The target was the ribosomal processing cysteine protease Prp from Oscillospiraceae: MICADFFRNEHDRLVGFRITGHAGYADYGEDVCCASVSSAVMLTANTVTEAFKIKADVAVEENEIILRLENDSSEEGDKLILGLLTHLYFLAEEFSGRIKVTVRDN

The starting binder was this nanobody, numbered sequentially along its chain: QVQLQESGGGLVMTGGSLRLSCAVSGRTDEVGIVAWFRQAPGKEREFVSGMLWLVSRTYSADSVKDRFTISRDKTKNTVYLQMNSLKPEDTAVYYCAATDSLRLLLLYRPSFYKYWGQGTQVTVSS

A model of the two together, with the target as the first chain:
């Protein structure tokens, strides 16, 4: 089970996420669900930090990826994270029972 | 299953305001998007305004985005459409619709929505 937690602030802006389970890089050649999630997460993180140069704390572990924006007022960061949220929600439809998407208050 | 019940329609003069309500019941924990559509006589249903259930993000058709506001009362599972500066062209049956998906590319397609209310008539007179 992949758990995708998205964090929002008091102004309803998305400020970070935590993906647990097989969200990190895995050696599973046959696990398309984990590969699909990991690819989307890494694309998002790289777009935030490298393409948009948004300051964020990114932690990558074996079974956990965390991104937290330094500035919780970033409009661009909010929209990039929303893109990941809606995409993982779509993947949860495709991989029934494999992905859980949750929005949490920060 | 999700059930939707609209209310608040009626007759109003040009320039007036109405607030539509959509009570959302049933398996509301599986709702992804709630949206308002409208259908004028002889026309196809068209998207008016929609809201993501999980994060309360809103989207409106360009023709209404400066006059209509979608909102949600989290305590009542009710979605509102505040319609201001009404015009005769806004005369239509207004439908509340819901889907269990967040595919934003399909946001404005009626065929994307699985659950529909019965509709409420809005008539704007000169």
């Amino acid at each position: 089970m992949i758990c995708a937690d998205f964090f929002r602030n008091e102004h309803d802006r998305l400020v970070g996420f935590r993906i647990t389970g097989h969200a990190g890089y895995a050696d599973y050649g046959e696990d398309v669900c984990c590969a699909s999630v990991s690819s989307a997460v890494m694309l998002t993180a790289n777009t935030v930090t490298e393409a948009f140069k948004i300051k964020a704390d990114v932690a990558v572990e074996e079974n956990e990826i965390i991104l937290r924006l330094e500035n919780d007022s970033s409009e661009e960061g909010d929209k990039l994270i929303l893109g990941l949220l809606t995409h993982l929600y779509f993947l949860a439809e495709e991989f029934s029972g494999r992905i859980k998407v949750t929005v949490r208050d920060n | 299953q999700v059930q939707l019940q609209e209310s608040g329609g009626g007759l109003v003069m040009t320039g007036g305001s109405l607030r539509l309500s959509c009570a959302v019941s049933g398996r509301t924990d599986e709702v992804g998007i709630v949206a308002w559509f409208r259908q004028a006589p002889g026309k196809e249903r068209e998207f008016v305004s929609g809201m993501l259930w999980l994060v309360s993000r809103t989207y409106s058709a360009d023709s209404v985005k400066d006059r209509f506001t979608i909102s949600r009362d989290k305590t009542k599972n009710t979605v509102y459409l505040q319609m201001n500066s009404l015009k005769p062209e806004d005369t239509a049956v207004y439908y509340c619709a819901a889907t269990d998906s967040l595919r934003l590319l399909l946001l404005y397609r009626p065929s994307f929505y699985k659950y529909w209310g019965q509709g409420t008539q809005v008539t704007v007179s000169s």

Every structure and effect reported here comes from a computed prediction of the complex, not from an experiment.

## Mutant 1: L54W

L54W, in CDR2, was predicted to be strongly deleterious. The leucine had packed against Y89 in a target helix, and with tryptophan the binder could not be placed reliably. The much larger ring may not have fitted, but there were no dependable contacts to confirm this. The starting design remained the template.

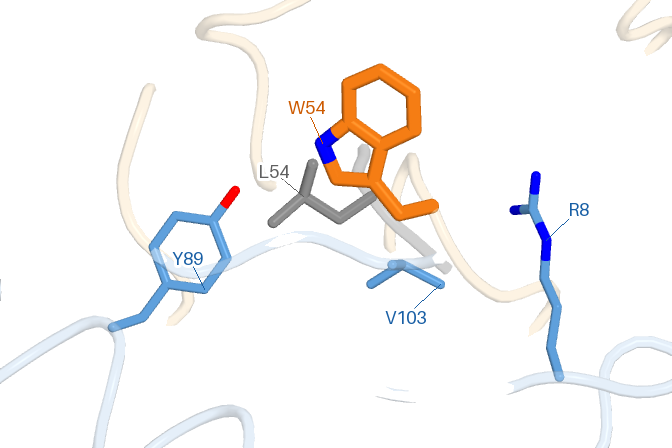
L54W near target R8, Y89 and V103, with the old side chain in gray, the new one in orange and target residues in blue. Each close-up shows one of several predicted models, with close polar atoms joined by dashes; the text goes by what most predictions agree on, which may be fewer bonds.

## Mutant 2: R103W

The predicted effect of R103W, in CDR3, was strongly negative. The arginine had done two jobs, lying against target F90 and forming salt bridges with target E93 and E94. Tryptophan could in principle cover a phenylalanine, but it has no charge to offer the glutamates. No credible binding mode emerged, and the mutation was dropped.

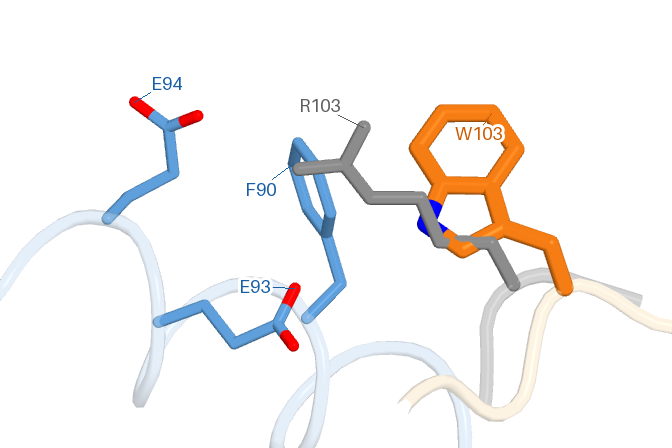
R103W with target F90, E93 and E94.

## Mutant 3: V55Y

V55Y ranked far worse than the template and was discarded. This CDR2 valine had rested on V103 in a target strand. The mutant's position on the target was uncertain, so crowding by the larger tyrosine was only a plausible explanation.

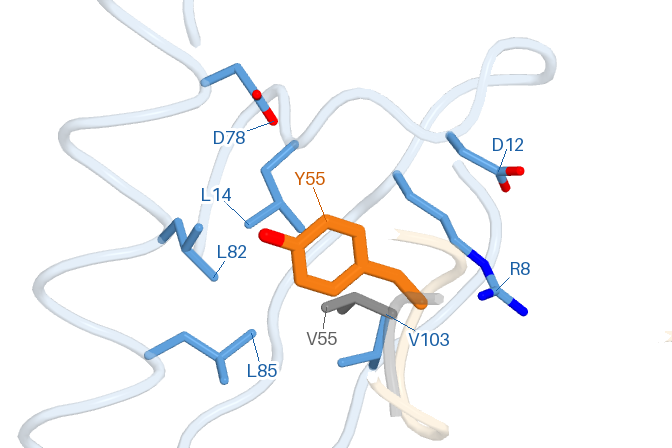
V55Y among target residues including L14, L82, L85 and V103.

## Mutant 4: G32L+S56N

G32L+S56N was predicted to be beneficial and became the template. In CDR1, the glycine had only grazed target Y89, whereas leucine supplied a hydrophobic side chain that packed against it. In CDR2, the serine had made little contact with target D12, whereas the asparagine lay against that loop residue and formed a hydrogen bond with it, backbone to backbone.

The rest of CDR2 changed partners too. Binder L54 moved from target Y89 to V103, binder V55 moved from target V103 to L14, and binder L52 gained packing on target L82. Binder R57 lost its hydrogen bond to the target's D12 backbone. The gain may have come from this wider rearrangement and could not be assigned to either mutation alone.

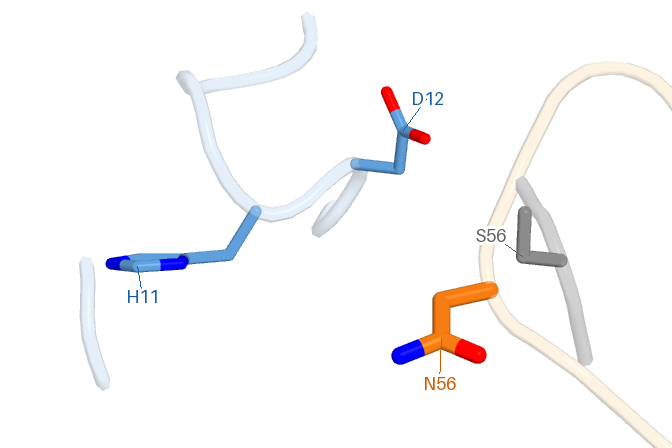
S56N beside target H11 and D12, with the old binder laid onto the new pose.

## Mutant 5: R57K

R57K, in CDR2, was predicted to be neutral, and the template kept its arginine. Lysine preserved the salt bridge with target D78 and the packing on L82, giving up only the contact with K79. The two long, positive side chains appeared interchangeable here.

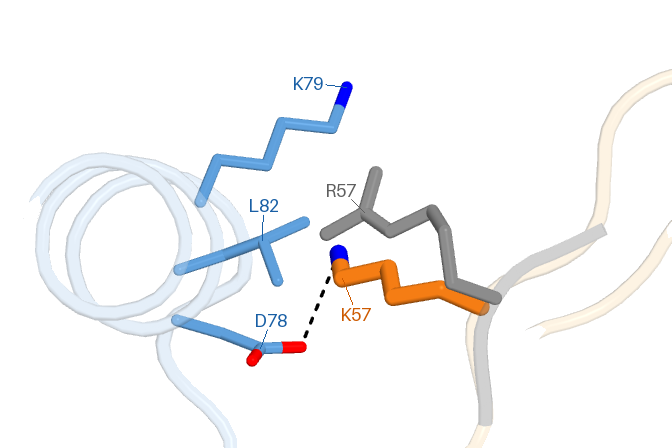
R57K with target D78, K79 and L82.

## Mutant 6: R103K

R103K was predicted to destabilize the complex and was not kept. Lysine still lay against target F90, but the salt bridges with E93 and E94 both disappeared. Positive charge alone was apparently insufficient, and the reach and broad guanidinium group of arginine probably allowed it to engage the ring and the acids at once.

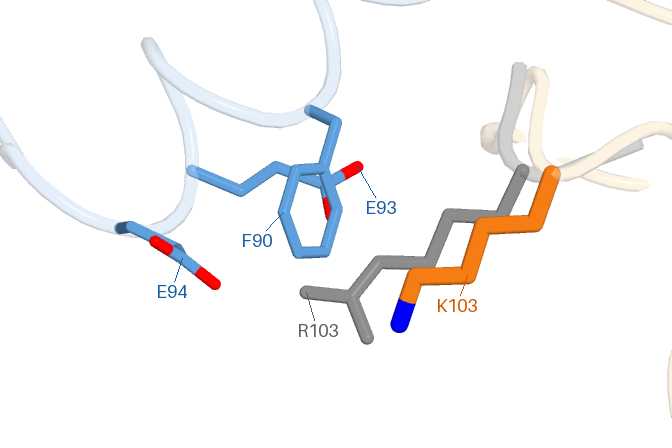
R103K with target F90, E93 and E94.

## Mutant 7: S101R

The predicted effect of S101R, in CDR3, was positive, and the mutation joined G32L+S56N in the template. The serine's hydrogen bond to target E93 became a salt bridge. With binder R103 also paired to E93, that glutamate now had two arginine partners, and the improved charge complementarity was the likely source of the gain.

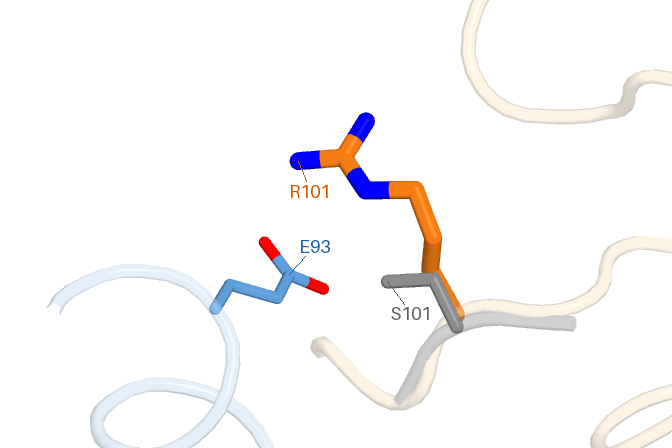
S101R and target E93.

## Mutant 8: L54I+R103N

L54I+R103N ranked worse and was set aside. Isoleucine retained the leucine's backbone hydrogen bond to target R8 and its packing on V103, and added contact with Y89. The short, neutral asparagine made no consistent contact, forfeiting the arginine's hold on target F90 and E93.

CDR2 also shifted. Binder N56 lost its backbone bond to target D12, while binder R57 left target K79 and L82 and bonded to the D12 backbone. Binder V55 regained target V103. The losses at position 103 seemed the likelier cause, though this pair did not separate the mutations.

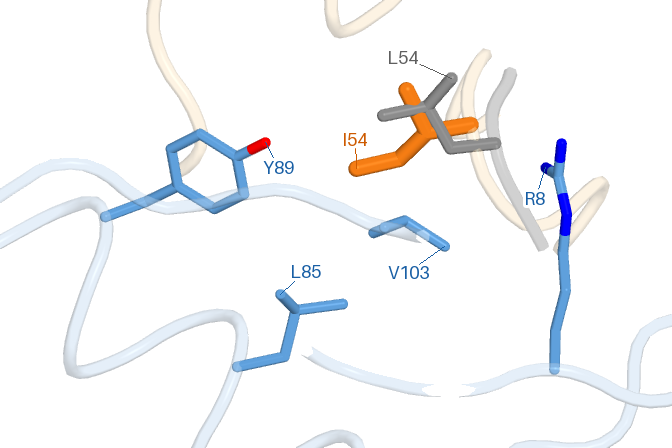
L54I with target R8, L85, Y89 and V103.

## Mutant 9: L54D+L102I

L54D+L102I was predicted to be very harmful, so the template stood. Aspartate kept the backbone bond to target R8 and the contact with V103, but placed a charge against a hydrophobic side chain, which is usually costly. In CDR3, L102 had spanned target L85, T86 and Y89, while isoleucine, branching closer to the backbone, missed L85. Binder N56 again lost its backbone bond to target D12.

New salt bridges, from binder R72 to target D12 and binder R103 to target E94, did not compensate. Either mutation, or both, could have been responsible.

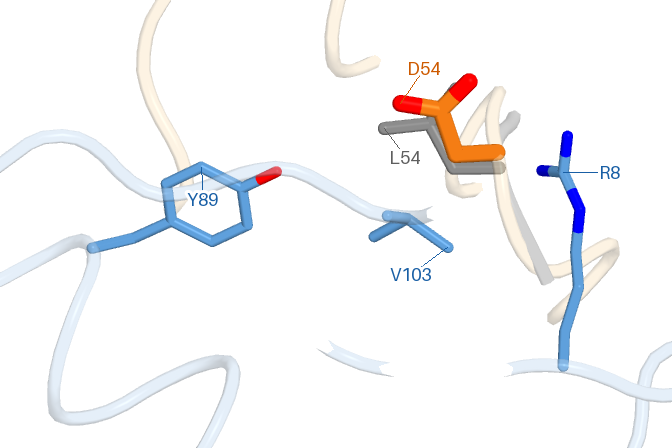
L54D with target R8, Y89 and V103.

## Mutant 10: Y59L+R101K

Y59L+R101K had a negative predicted effect and was not carried forward. The CDR2 tyrosine had only brushed target L82, and leucine found no regular partner. Lysine kept the salt bridge to target E93 and also packed against it, so the contacts at the mutated positions did little to explain the decline.

Indirect changes may have mattered more. Binder N56 traded its backbone pairing with target D12 for a different hydrogen bond to that residue, and binder R57 swung from target K79 and L82 to the D12 backbone.

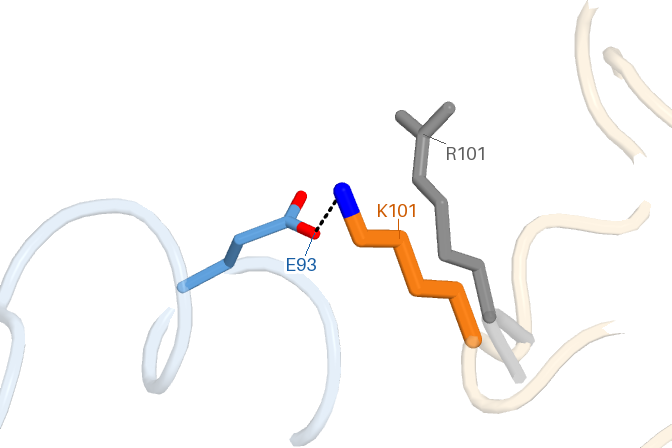
R101K and target E93.

## Mutant 11: R103N

R103N on its own was predicted to be strongly destabilizing and was rejected. Asparagine scarcely reached target F90 and made no salt bridge with E93, and binder N56 lost its backbone bond to target D12. This mutation was thus sufficient to do damage without L54I, although why the double mutant suffered less was unclear. Tryptophan, lysine and asparagine had all fallen short, suggesting that the site needed arginine's combination of length, charge and shape.

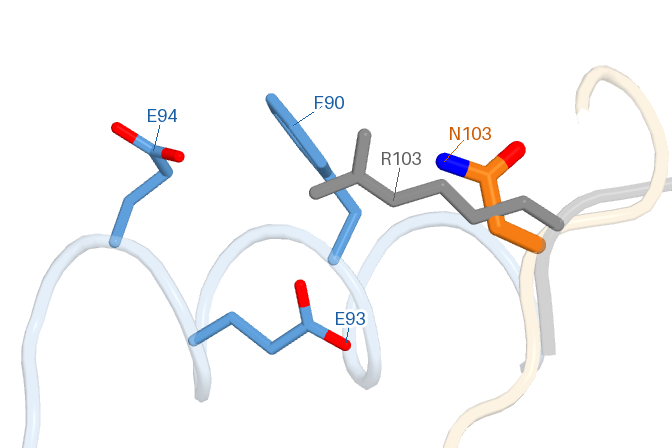
R103N with target F90, E93 and E94.

## Mutant 12: L54I+R101T

L54I+R101T was predicted to be deleterious, and neither mutation was adopted. Isoleucine again added target Y89 to the existing contacts with R8 and V103. Threonine touched target E93 but could not form a salt bridge, and the backbone bond between binder N56 and target D12 was absent. Losing the charge at 101 was a reasonable explanation, but L54I was never tested alone and its share remained unknown.

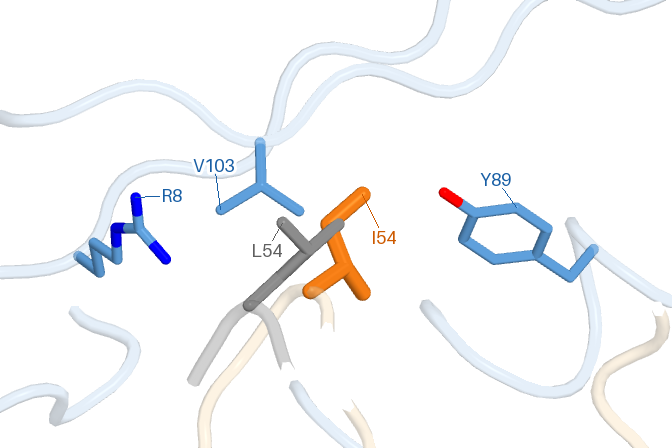
L54I with target R8, Y89 and V103.

## Mutant 13: R101Y

R101Y ranked worse, leaving arginine in the template. Tyrosine lay against target E93 without replacing the salt bridge. Elsewhere, binder L102 lost target L85, and binder N56 lost its backbone bond to target D12. Together with the gain from S101R, this suggested that E93 was better served by an opposite charge than by packing alone.

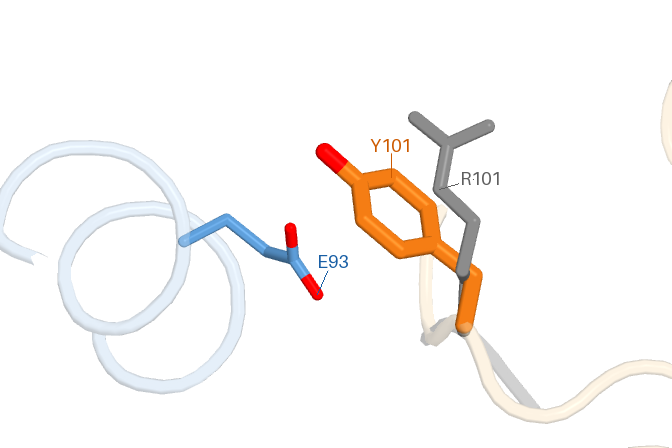
R101Y and target E93.

## Mutant 14: V55Y

V55Y, now on the template carrying G32L+S56N+S101R, was again predicted to be very harmful and was dropped. The valine's partner was by then target L14, yet tyrosine once more left the binder without a trustworthy placement. The same result in two settings pointed to limited room at this position.

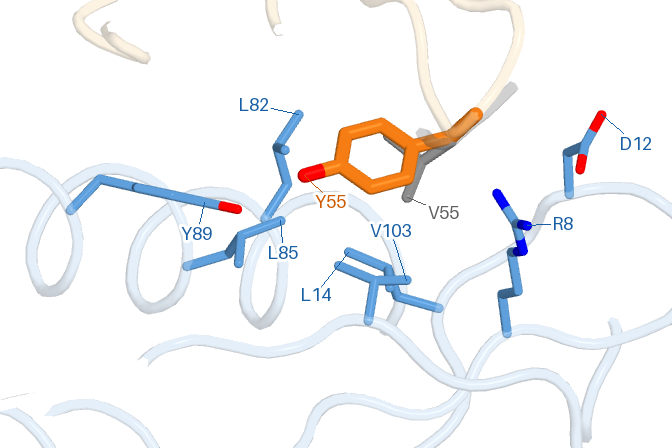
V55Y among target residues including D12, L14, L82 and V103.

## Mutant 15: L52P+L102I

The predicted effect of L52P+L102I was severely negative, and the template was unchanged. Binder L52 had packed against target L82, and binder L102 against target L85, T86 and Y89, so both mutations altered hydrophobic contacts with the same helix. Proline also restricts the backbone and could have distorted CDR2. The mutant had no well-defined pose to inspect. L102I had now appeared in two poorly ranked pairs, but never by itself.

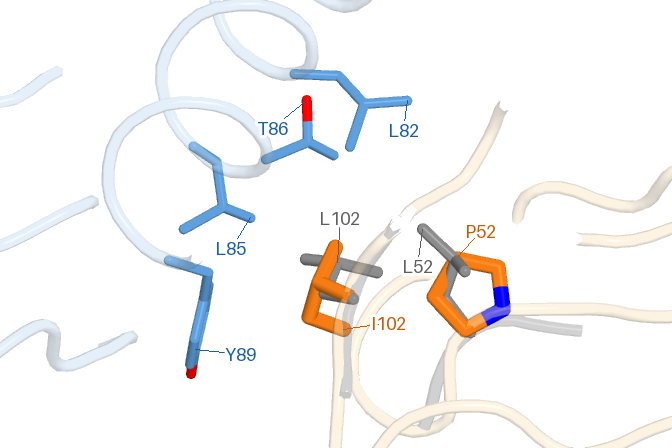
L52P+L102I near target L82, L85, T86 and Y89, with the mutant laid onto the template's pose.

## Mutant 16: R57S

R57S was predicted to be helpful and was added to the template. The small serine gave up the salt bridge with target D78 and kept only marginal contact with K79 and L82. Meanwhile, R72 in the binder's framework gained a salt bridge with target D12.

The local contacts alone did not explain the improvement. Since arginine and lysine had performed alike, removing a long, positive side chain from beside target K79 may have relieved crowding or repulsion and let the binder settle against the D12 loop.

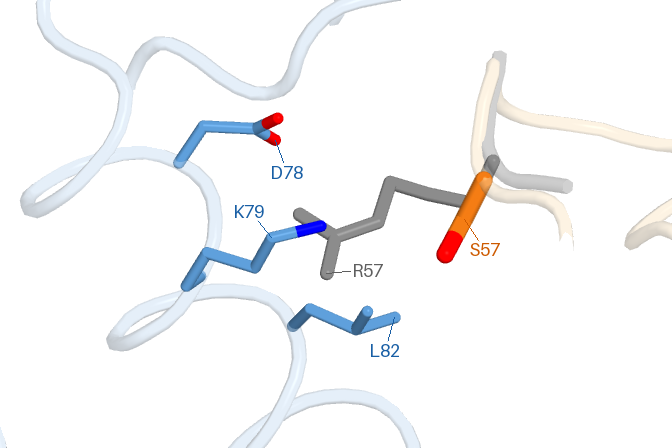
R57S with target D78, K79 and L82.

## Mutant 17: L104Y

L104Y, in CDR3, was predicted to destabilize the complex and was not retained. Leucine had packed against target T86, which tyrosine hardly contacted, and the nearby binder L102 lost target L85. The rigid aromatic ring probably fitted this helical surface less well and disturbed the neighboring packing.

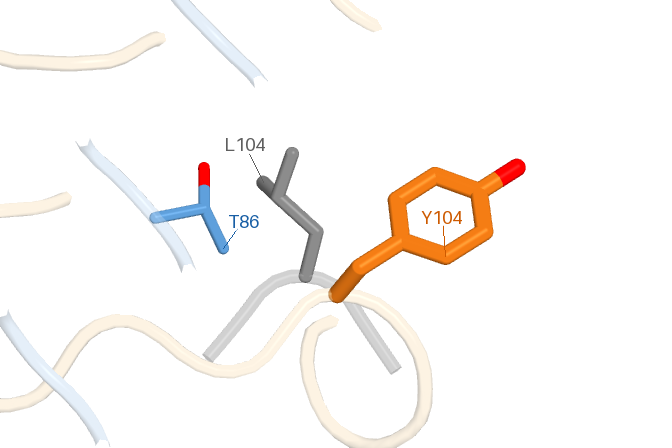
L104Y and target T86.

## Mutant 18: N56R+S57R

N56R+S57R ranked worse and was discarded. Arginine at 56 kept the backbone bond and packing with target D12 and added a hydrogen bond to the backbone of H11, but brought a positive charge close to target R13. Arginine at 57 restored the salt bridge with target D78 and the packing on L82, while binder R72 lost its salt bridge with target D12. Because S57R undid a favorable mutation, it might have accounted for the decline without any repulsion at 56.

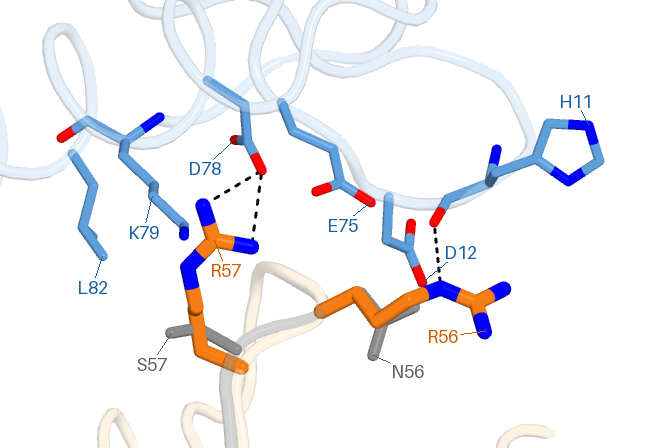
N56R+S57R with target H11, D12, E75, D78, K79 and L82.

## The resulting design

The best design carried G32L+S56N+R57S+S101R. It ranked far better than the starting nanobody, and its predicted interface was of moderate confidence.

Its sequence was: QVQLQESGGGLVMTGGSLRLSCAVSGRTDEVLIVAWFRQAPGKEREFVSGMLWLVNSTYSADSVKDRFTISRDKTKNTVYLQMNSLKPEDTAVYYCAATDRLRLLLLYRPSFYKYWGQGTQVTVSS

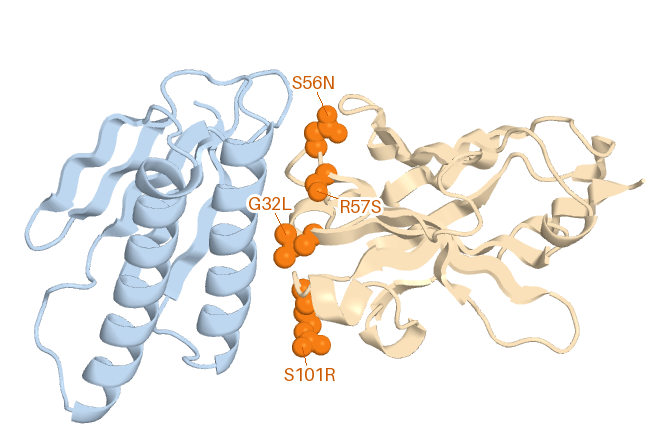
The whole final complex, with the target in pale blue, the binder in pale orange and side chains that differ from the start as orange spheres.

## What the predictions favored

On the target's helical surface, the predictions favored aliphatic packing. Binder L52 covered target L82, binder L102 spanned L85, T86 and Y89, and binder L104 and L32 met T86 and Y89, respectively. Tyrosine at 104 was disfavored. L52P and L102I also looked risky, though they were tested only in pairs.

At target E93, arginine was preferred at both binder positions 101 and 103. Position 103, which also covered target F90, tolerated none of the replacements tried, even lysine.

On the target's strands and loop, binder L54 and V55 suited V103 and L14, with L54 also making a backbone hydrogen bond to R8. Large aromatics at either position were strongly disfavored, and aspartate at 54 was suspect. Target D12 paired with the backbone of binder N56, a bond missing from many poorer mutants, and formed salt bridges with framework R72 and K74.

At binder position 57, the predictions favored a small serine over a long, positive side chain, even at the cost of the salt bridge with target D78.